# Substitutions in a nanobody against an FeS cluster biogenesis protein

The target was an FeS cluster biogenesis domain-containing protein from Bacilli.

Target sequence: MVLKITAAAQEKIQKQMTTDQALLLDLNDGVGPFSKVGFCSLDTDFRLLIVPNDADLKSYTETFDSEMGPIHYKAYTADYFDGHEVLDLDEKRQVLTLVNNSGVVDNRVPIIVFDHEKITE

Starting nanobody, numbered sequentially along the chain: QVQLVESGGGLVQPGGSLRLSCAASGFTSSTFRKLRMGWFRQAPGQGLEAVAAIFGIAGTQYYADSVKGRFTISRDNSKNTLYLQMNSLRAEDTAVYYCAAKPRGGGSRFGNAYYWGQGTLVTVSS

The two are predicted to dock like this:
Amino acid sequence: MVLKITAAAQEKIQKQMTTDQALLLDLNDGVGPFSKVGFCSLDTDFRLLIVPNDADLKSYTETFDSEMGPIHYKAYTADYFDGHEVLDLDEKRQVLTLVNNSGVVDNRVPIIVFDHEKITE
Amino acid sequence: QVQLVESGGGLVQPGGSLRLSCAASGFTSSTFRKLRMGWFRQAPGQGLEAVAAIFGIAGTQYYADSVKGRFTISRDNSKNTLYLQMNSLRAEDTAVYYCAAKPRGGGSRFGNAYYWGQGTLVTVSS
């Protein structure tokens, strides 16, 4: 499955990356080592995660092909996609958006950077 | 047109049980199972408090500390219905209970809005 990432979105993501990191498109639903739920998370939908390449990604078994390489995701979250996903930047708000042919999948996709200390919980 | 309707409230003695239901209309079963849904409550003179939530297809559950071990959130995707089983009820559980939902993929058309029911009153009193 292909995820298009616009040039503006790529630039925004790359500014927060270092070498040897992986990208995840994560549904924040409490499943997997990077997903935590609480009552604040009722307002949080998809997130773009930047994680160490050596992190345990077993929950994120599927990938999109993209301009930035593979984007990992949890297999069952494909039910939210139609195969025509575009990750764009809302220039005015400086926030990523996720859209497809059915419309807006998520109008606010925060970029979250994890390091080894944040993922050990 | 989306509508959430709560039922099952009433008067109950301390230590008793109630089961609240929230019937959701305007969603297909496939959309319903993708919803993030929860129960909120408001006691007289107090602000709104989140009680329990269930998240999307995975069905991950979260509870306020004040209700853990006593309340259970669940849903029946074939009936588009959310439930709250309330056991070992206490006077401090007295409140109007609201069902709320936030659809996935809501976009600019839906924004970040919750859909809310009108509420059902639970009174726990001797």

All structures and outcomes described here were computed, and none was measured in an experiment.

## G to R at position 107

In the starting design, which served as the first reference, binder G107 in CDR3 only grazed target N107. Per the model, binding moved downward when arginine took its place.

The mutant could not be placed reliably on the target, so its contacts were unknown. Glycine allows unusual backbone angles, and a long, charged replacement may have strained or crowded the loop.

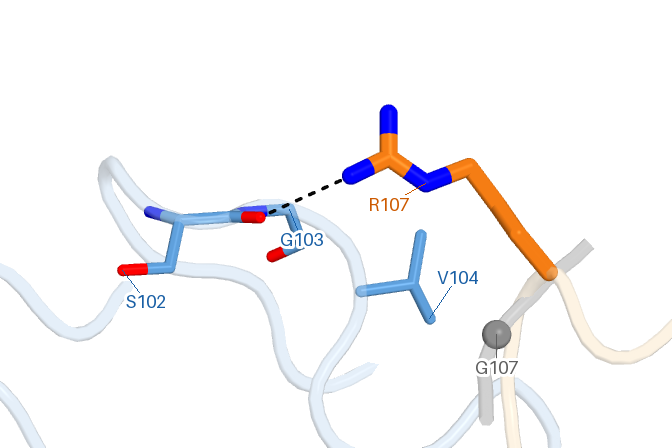
G to R at binder position 107, with the old side chain in gray, the new one in orange and target S102, G103 and V104 in blue. Each close-up shows one of several predicted models, with close polar atoms joined by dashes; the description keeps to bonds found in a majority of the models.

## Q to A at position 61

Binder Q61, in CDR2, had no lasting contact with the target. The predicted outcome of shortening it to alanine was a loss of affinity.

No dependable complex emerged, and the contacts offered no explanation for the loss.

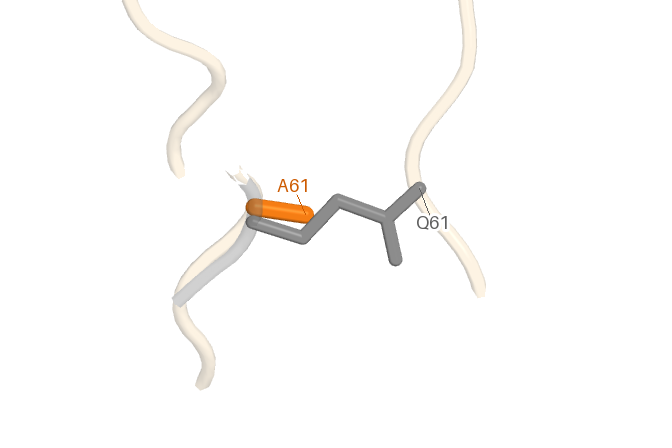
Q to A at binder position 61, with no target residue near enough to draw.

## I to F at position 57

Binder I57, in CDR2, rested against the target's helical residues Y76, D79 and Y80. For this binder, phenylalanine there was predicted to hinder binding.

The mutant's position on the target was uncertain. Both side chains are hydrophobic, so the likely problem was shape: a broad, rigid ring may not have fitted where isoleucine did.

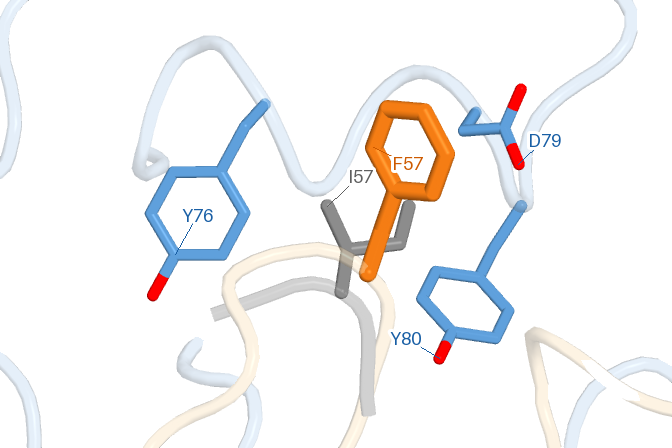
I to F at binder position 57, beside target Y76, D79 and Y80.

## A to D at position 58

Binder A58, also in CDR2, lay against target Y76. With aspartate, modelled binding fell far below that of the reference.

The prediction gave no trustworthy arrangement of the two proteins. A carboxylate is costly to remove from water, and here it may also have been repelled by nearby target D29.

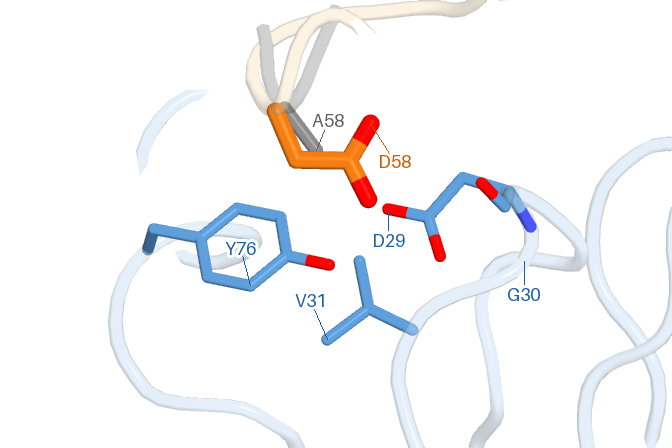
A to D at binder position 58, overlaid on the reference's pose, with target D29, G30, V31 and Y76.

## R to K at position 36 and Q to A at position 61

Binder R36, in CDR1, hydrogen-bonded to the backbone of target S41 and T44, touched L42 and D45, and formed a salt bridge with D45. Binder Q61 had no steady partner. The predicted outcome for the pair was a gain of affinity, and this mutant became the reference.

K36 kept the hydrogen bonds, the salt bridge and the contact with target L42, while A61 remained unengaged. Since the alanine alone had been unfavorable, lysine probably supplied the gain, perhaps by fitting the same charge into less space.

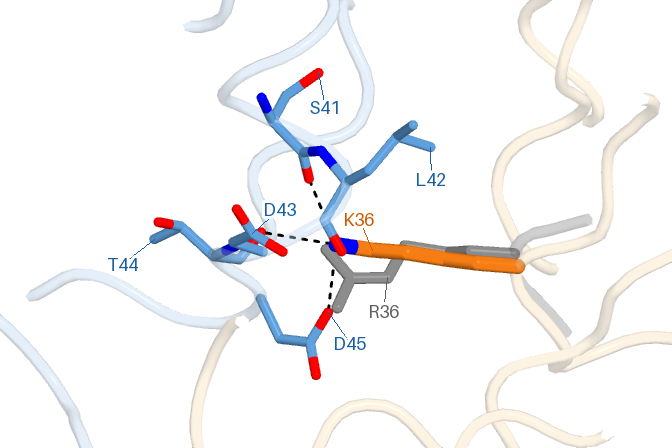
R to K at binder position 36, with target S41, L42, D43, T44 and D45.

## T to H at position 60 and S to Y at position 108

Binder T60, in CDR2, leaned on target D29 and hydrogen-bonded to its backbone, while binder S108, in CDR3, just brushed target N107. Together, the substitutions were predicted to hinder binding severely.

Neither new side chain could be located with confidence. Both added a ring in place of a small hydroxyl-bearing side chain, so crowding was plausible, but their effects could not be separated.

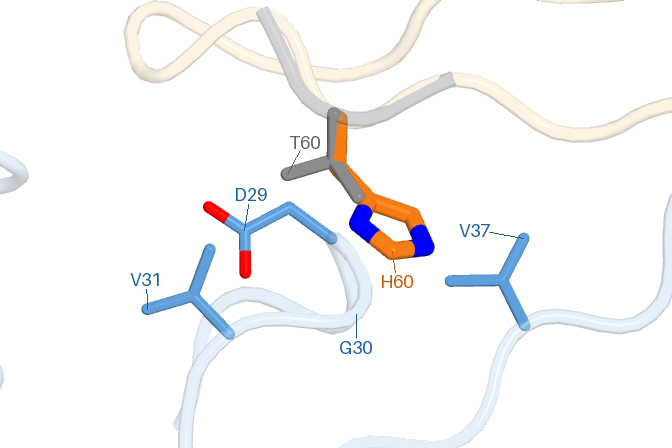
T to H at binder position 60, with target D29, G30, V31 and V37.

## A to G at position 53

In the reference, binder A53 in CDR2 touched target L42. Per the model, binding moved downward after the change to glycine.

There was no reliable complex to inspect. Removing the methyl group may have cost a small hydrophobic contact or made the binder's backbone too flexible.

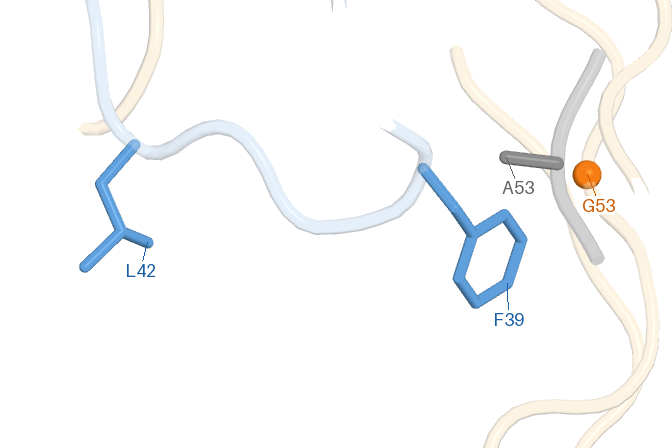
A to G at binder position 53, near target F39 and L42.

## K to H at position 36

Binder K36 paired with target D45, touched L42 and hydrogen-bonded to the backbone of S41 and T44. The computed outcome for histidine was a loss of affinity.

H36 retained the contacts with target L42 and T44 but lost the S41 bond and the salt bridge. Among other shifts, binder K34 lost a salt bridge with target D79. Histidine is shorter and mostly uncharged at neutral pH, which probably made it a poor partner for D45.

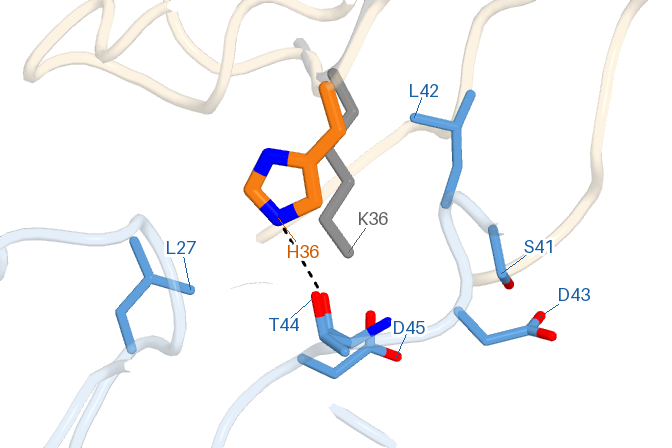
K to H at binder position 36, with target L27 and the stretch from S41 to D45.

## R to I at position 104

Binder R104, in CDR3, had formed a salt bridge with target D45 in the starting design, but in the reference it only skimmed target D45 and V104. For this binder, isoleucine was predicted to help binding, and the mutant became the reference.

I104 nestled against target D45, F46 and Y80. Binder Y62 gained contact with target L42, and binder R109 with target D43, although binder K34 lost its salt bridge and K36 its contacts with target L42 and T44. A compact hydrophobic side chain probably suited the two aromatic rings better than a loosely engaged charge.

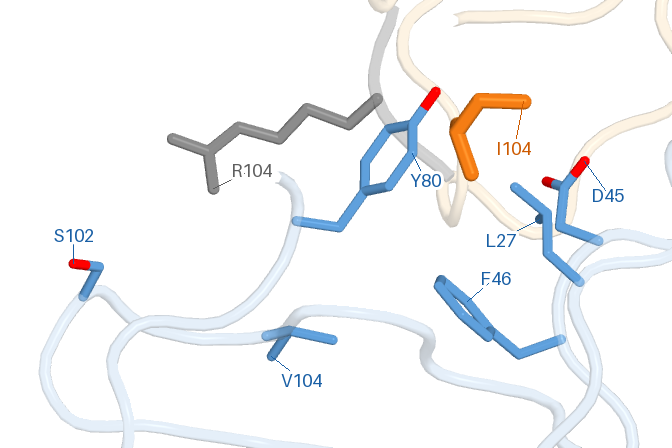
R to I at binder position 104, with target L27, D45, F46, Y80, S102 and V104.

## T to N at position 60

Binder T60 held a hydrogen bond to the backbone of target D29. With asparagine, predicted binding moved downward relative to the reference.

N60 bonded to the backbone of target G30 instead, and binder Y62 lost touch with target L42. The hydrogen bonds were apparently not interchangeable, perhaps because threonine's shorter reach matched this target loop better.

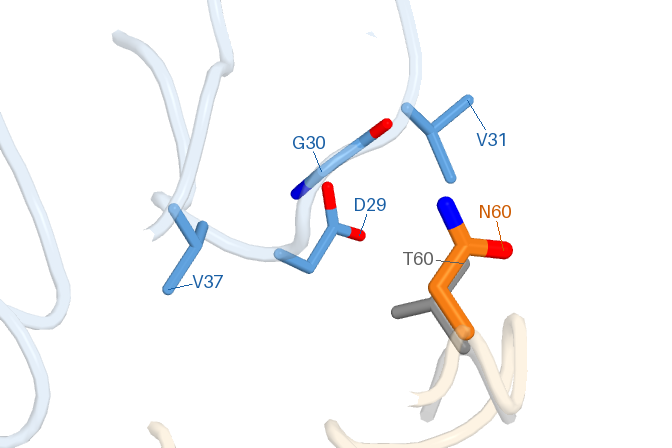
T to N at binder position 60, beside target D29, G30, V31 and V37.

## T to W at position 60

This mutant replaced the same threonine, bonded to the backbone of target D29, with tryptophan. The predicted outcome was a large loss of affinity.

W60 lay against target G30 and V37 without the hydrogen bond. Binder I57 lost its contact with target Y76 and its backbone bond to Y80, while binder K34 regained its salt bridge and K36 switched backbone partners. The bulky ring may have pushed CDR2 out of register.

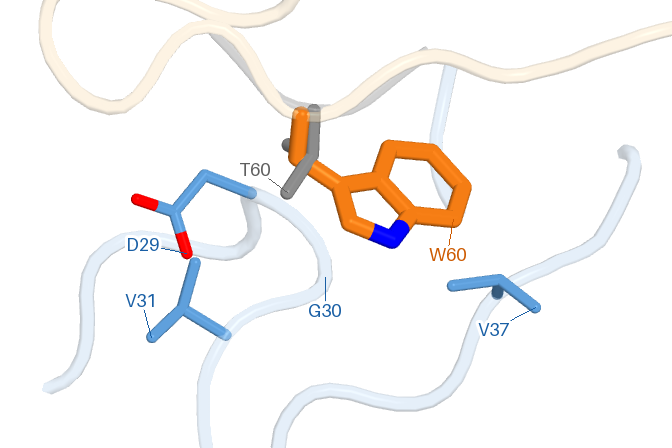
T to W at binder position 60, with target D29, G30, V31 and V37.

## A to I at position 61

Binder A61 made no consistent contact with the target. For this binder, isoleucine was predicted to hinder binding.

I61 found no partner either, yet binder F55, Y62 and I104 lost contact with target D29, L42 and F46, respectively. The effect seemed indirect, and its cause was unclear.

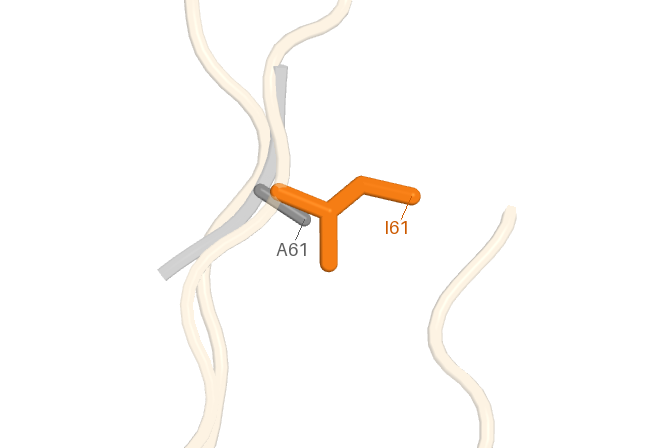
A to I at binder position 61, with no target residue close enough to show.

## K to R at position 36

Binder K36 now hydrogen-bonded to the backbone of target L42 and formed a salt bridge with D45. Per the model, restoring arginine moved binding downward from the reference.

R36 kept the salt bridge, pressed against target D45 and bonded to the backbone of N28, S41 and T44, while binder Y62 lost target L42. Extra hydrogen bonds thus did not ensure a better design, possibly because the larger group disturbed neighboring packing. This single substitution isolated the preference for lysine.

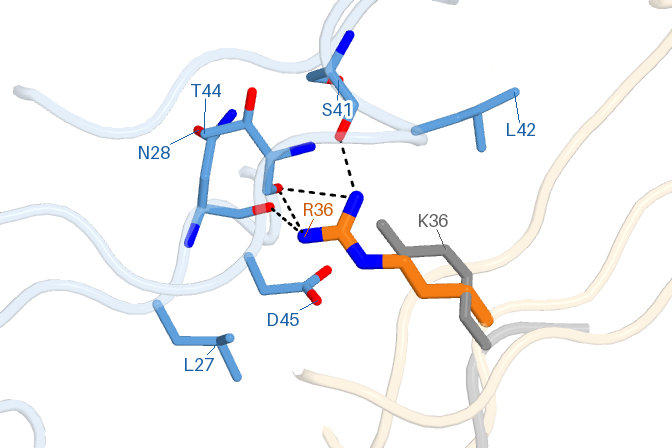
K to R at binder position 36, with target L27, N28, S41, L42, T44 and D45.

## F to L at position 55

Binder F55, in CDR2, sat against target D29 and L42. The predicted outcome for leucine was a gain of affinity, and the substitution was carried into the reference.

L55 touched target D29, V37 and S41, while binder K36 gave up its bond to the backbone of target L42. The smaller, more flexible side chain probably followed this surface better than a flat ring.

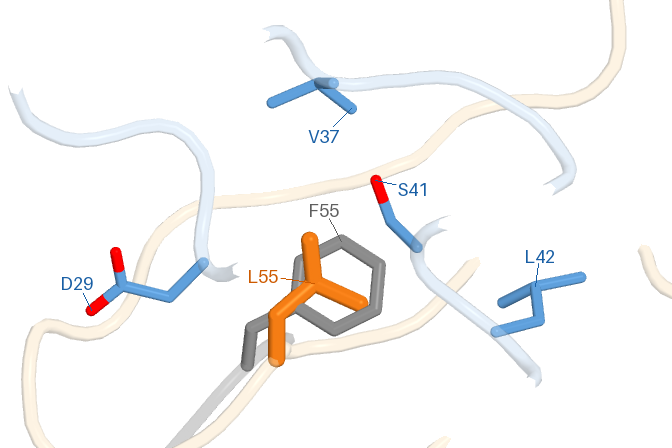
F to L at binder position 55, with target D29, V37, S41 and L42.

## L to I at position 55

Binder L55 spanned target D29, V37 and S41. Its isomer isoleucine was predicted to hinder binding.

I55 reached only target D29, although binder K36 recovered its bond to the backbone of target L42. Isoleucine branches closer to the backbone, which likely put its bulk out of reach of V37 and S41.

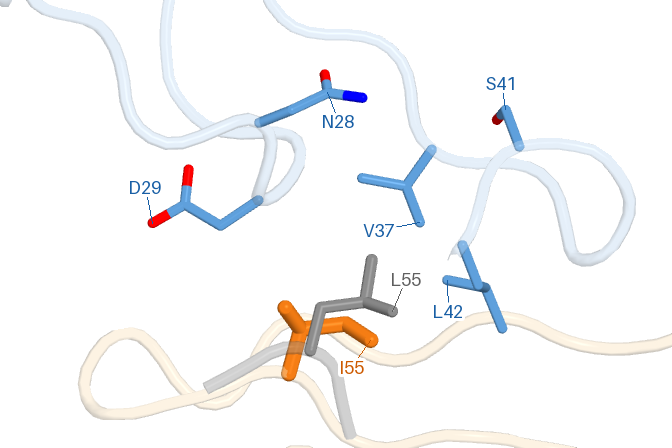
L to I at binder position 55, with target N28, D29, V37, S41 and L42.

## G to S at position 107

Binder G107 still made only glancing contact with target N107. With serine, modelled binding moved neither clearly up nor down, and the reference kept glycine.

S107 formed a hydrogen bond to target N107. That bond may have merely replaced bonds to water, leaving little net benefit.

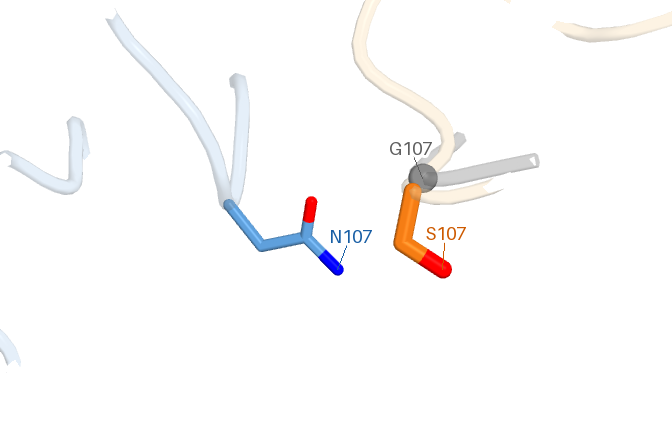
G to S at binder position 107, beside target N107.

## I to M at position 104 and G to Y at position 107

Binder I104 fitted against target L27, D45, F46 and Y80, while binder G107 hardly met target N107. The predicted outcome for the pair was a loss of affinity.

M104 kept only target Y80, and Y107 lay against target D43, T44 and R108. Among other rearrangements, binder K36 gained hydrogen bonds to the target backbone but lost its salt bridge with D45. Poorer packing by methionine, displacement by tyrosine, or both could have been responsible.

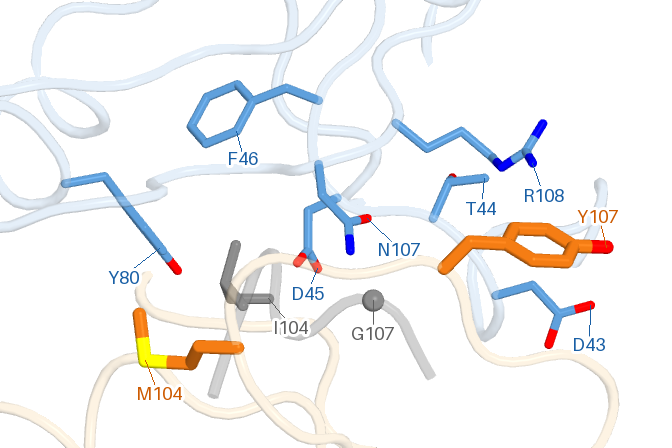
I to M at binder position 104 and G to Y at position 107, with target D43, T44, D45, F46, Y80, N107 and R108.

## The final design and what the predictions favored

The best design combined R to K at position 36, F to L at position 55, Q to A at position 61 and R to I at position 104. Its predicted binding was far better than that of the starting design, and its interface was modelled with confidence.

Final sequence: QVQLVESGGGLVQPGGSLRLSCAASGFTSSTFRKLKMGWFRQAPGQGLEAVAAILGIAGTAYYADSVKGRFTISRDNSKNTLYLQMNSLRAEDTAVYYCAAKPIGGGSRFGNAYYWGQGTLVTVSS

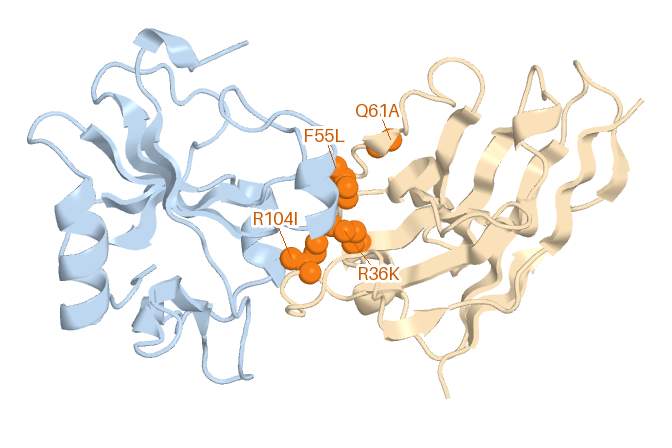
The whole final complex, with the target in pale blue, the binder in pale orange and side chains that differ from the start as orange spheres.

Around target D45, the predictions favored positive charge alongside hydrophobic packing. Binder K36 and K102 formed salt bridges with it, and lysine outranked arginine and histidine at position 36. Binder I104 covered the adjoining target L27, F46 and Y80. Binder R33 and K34 engaged target D79, and binder Y62 and F110 touched target L42, but these residues, like K102, were never varied.

In CDR2, the predictions favored modest side chains of particular shapes: leucine at 55 against target D29, V37 and S41, isoleucine at 57 and alanine at 58 against the target's Y76 helix, and threonine at 60 for the backbone of target D29. They argued against aromatic rings at binder positions 55, 57 and 60, glycine at 53 and arginine at 107, and they suggested care at 61 despite its lack of contacts. The single substitutions to avoid most were aspartate at 58 and tryptophan at 60.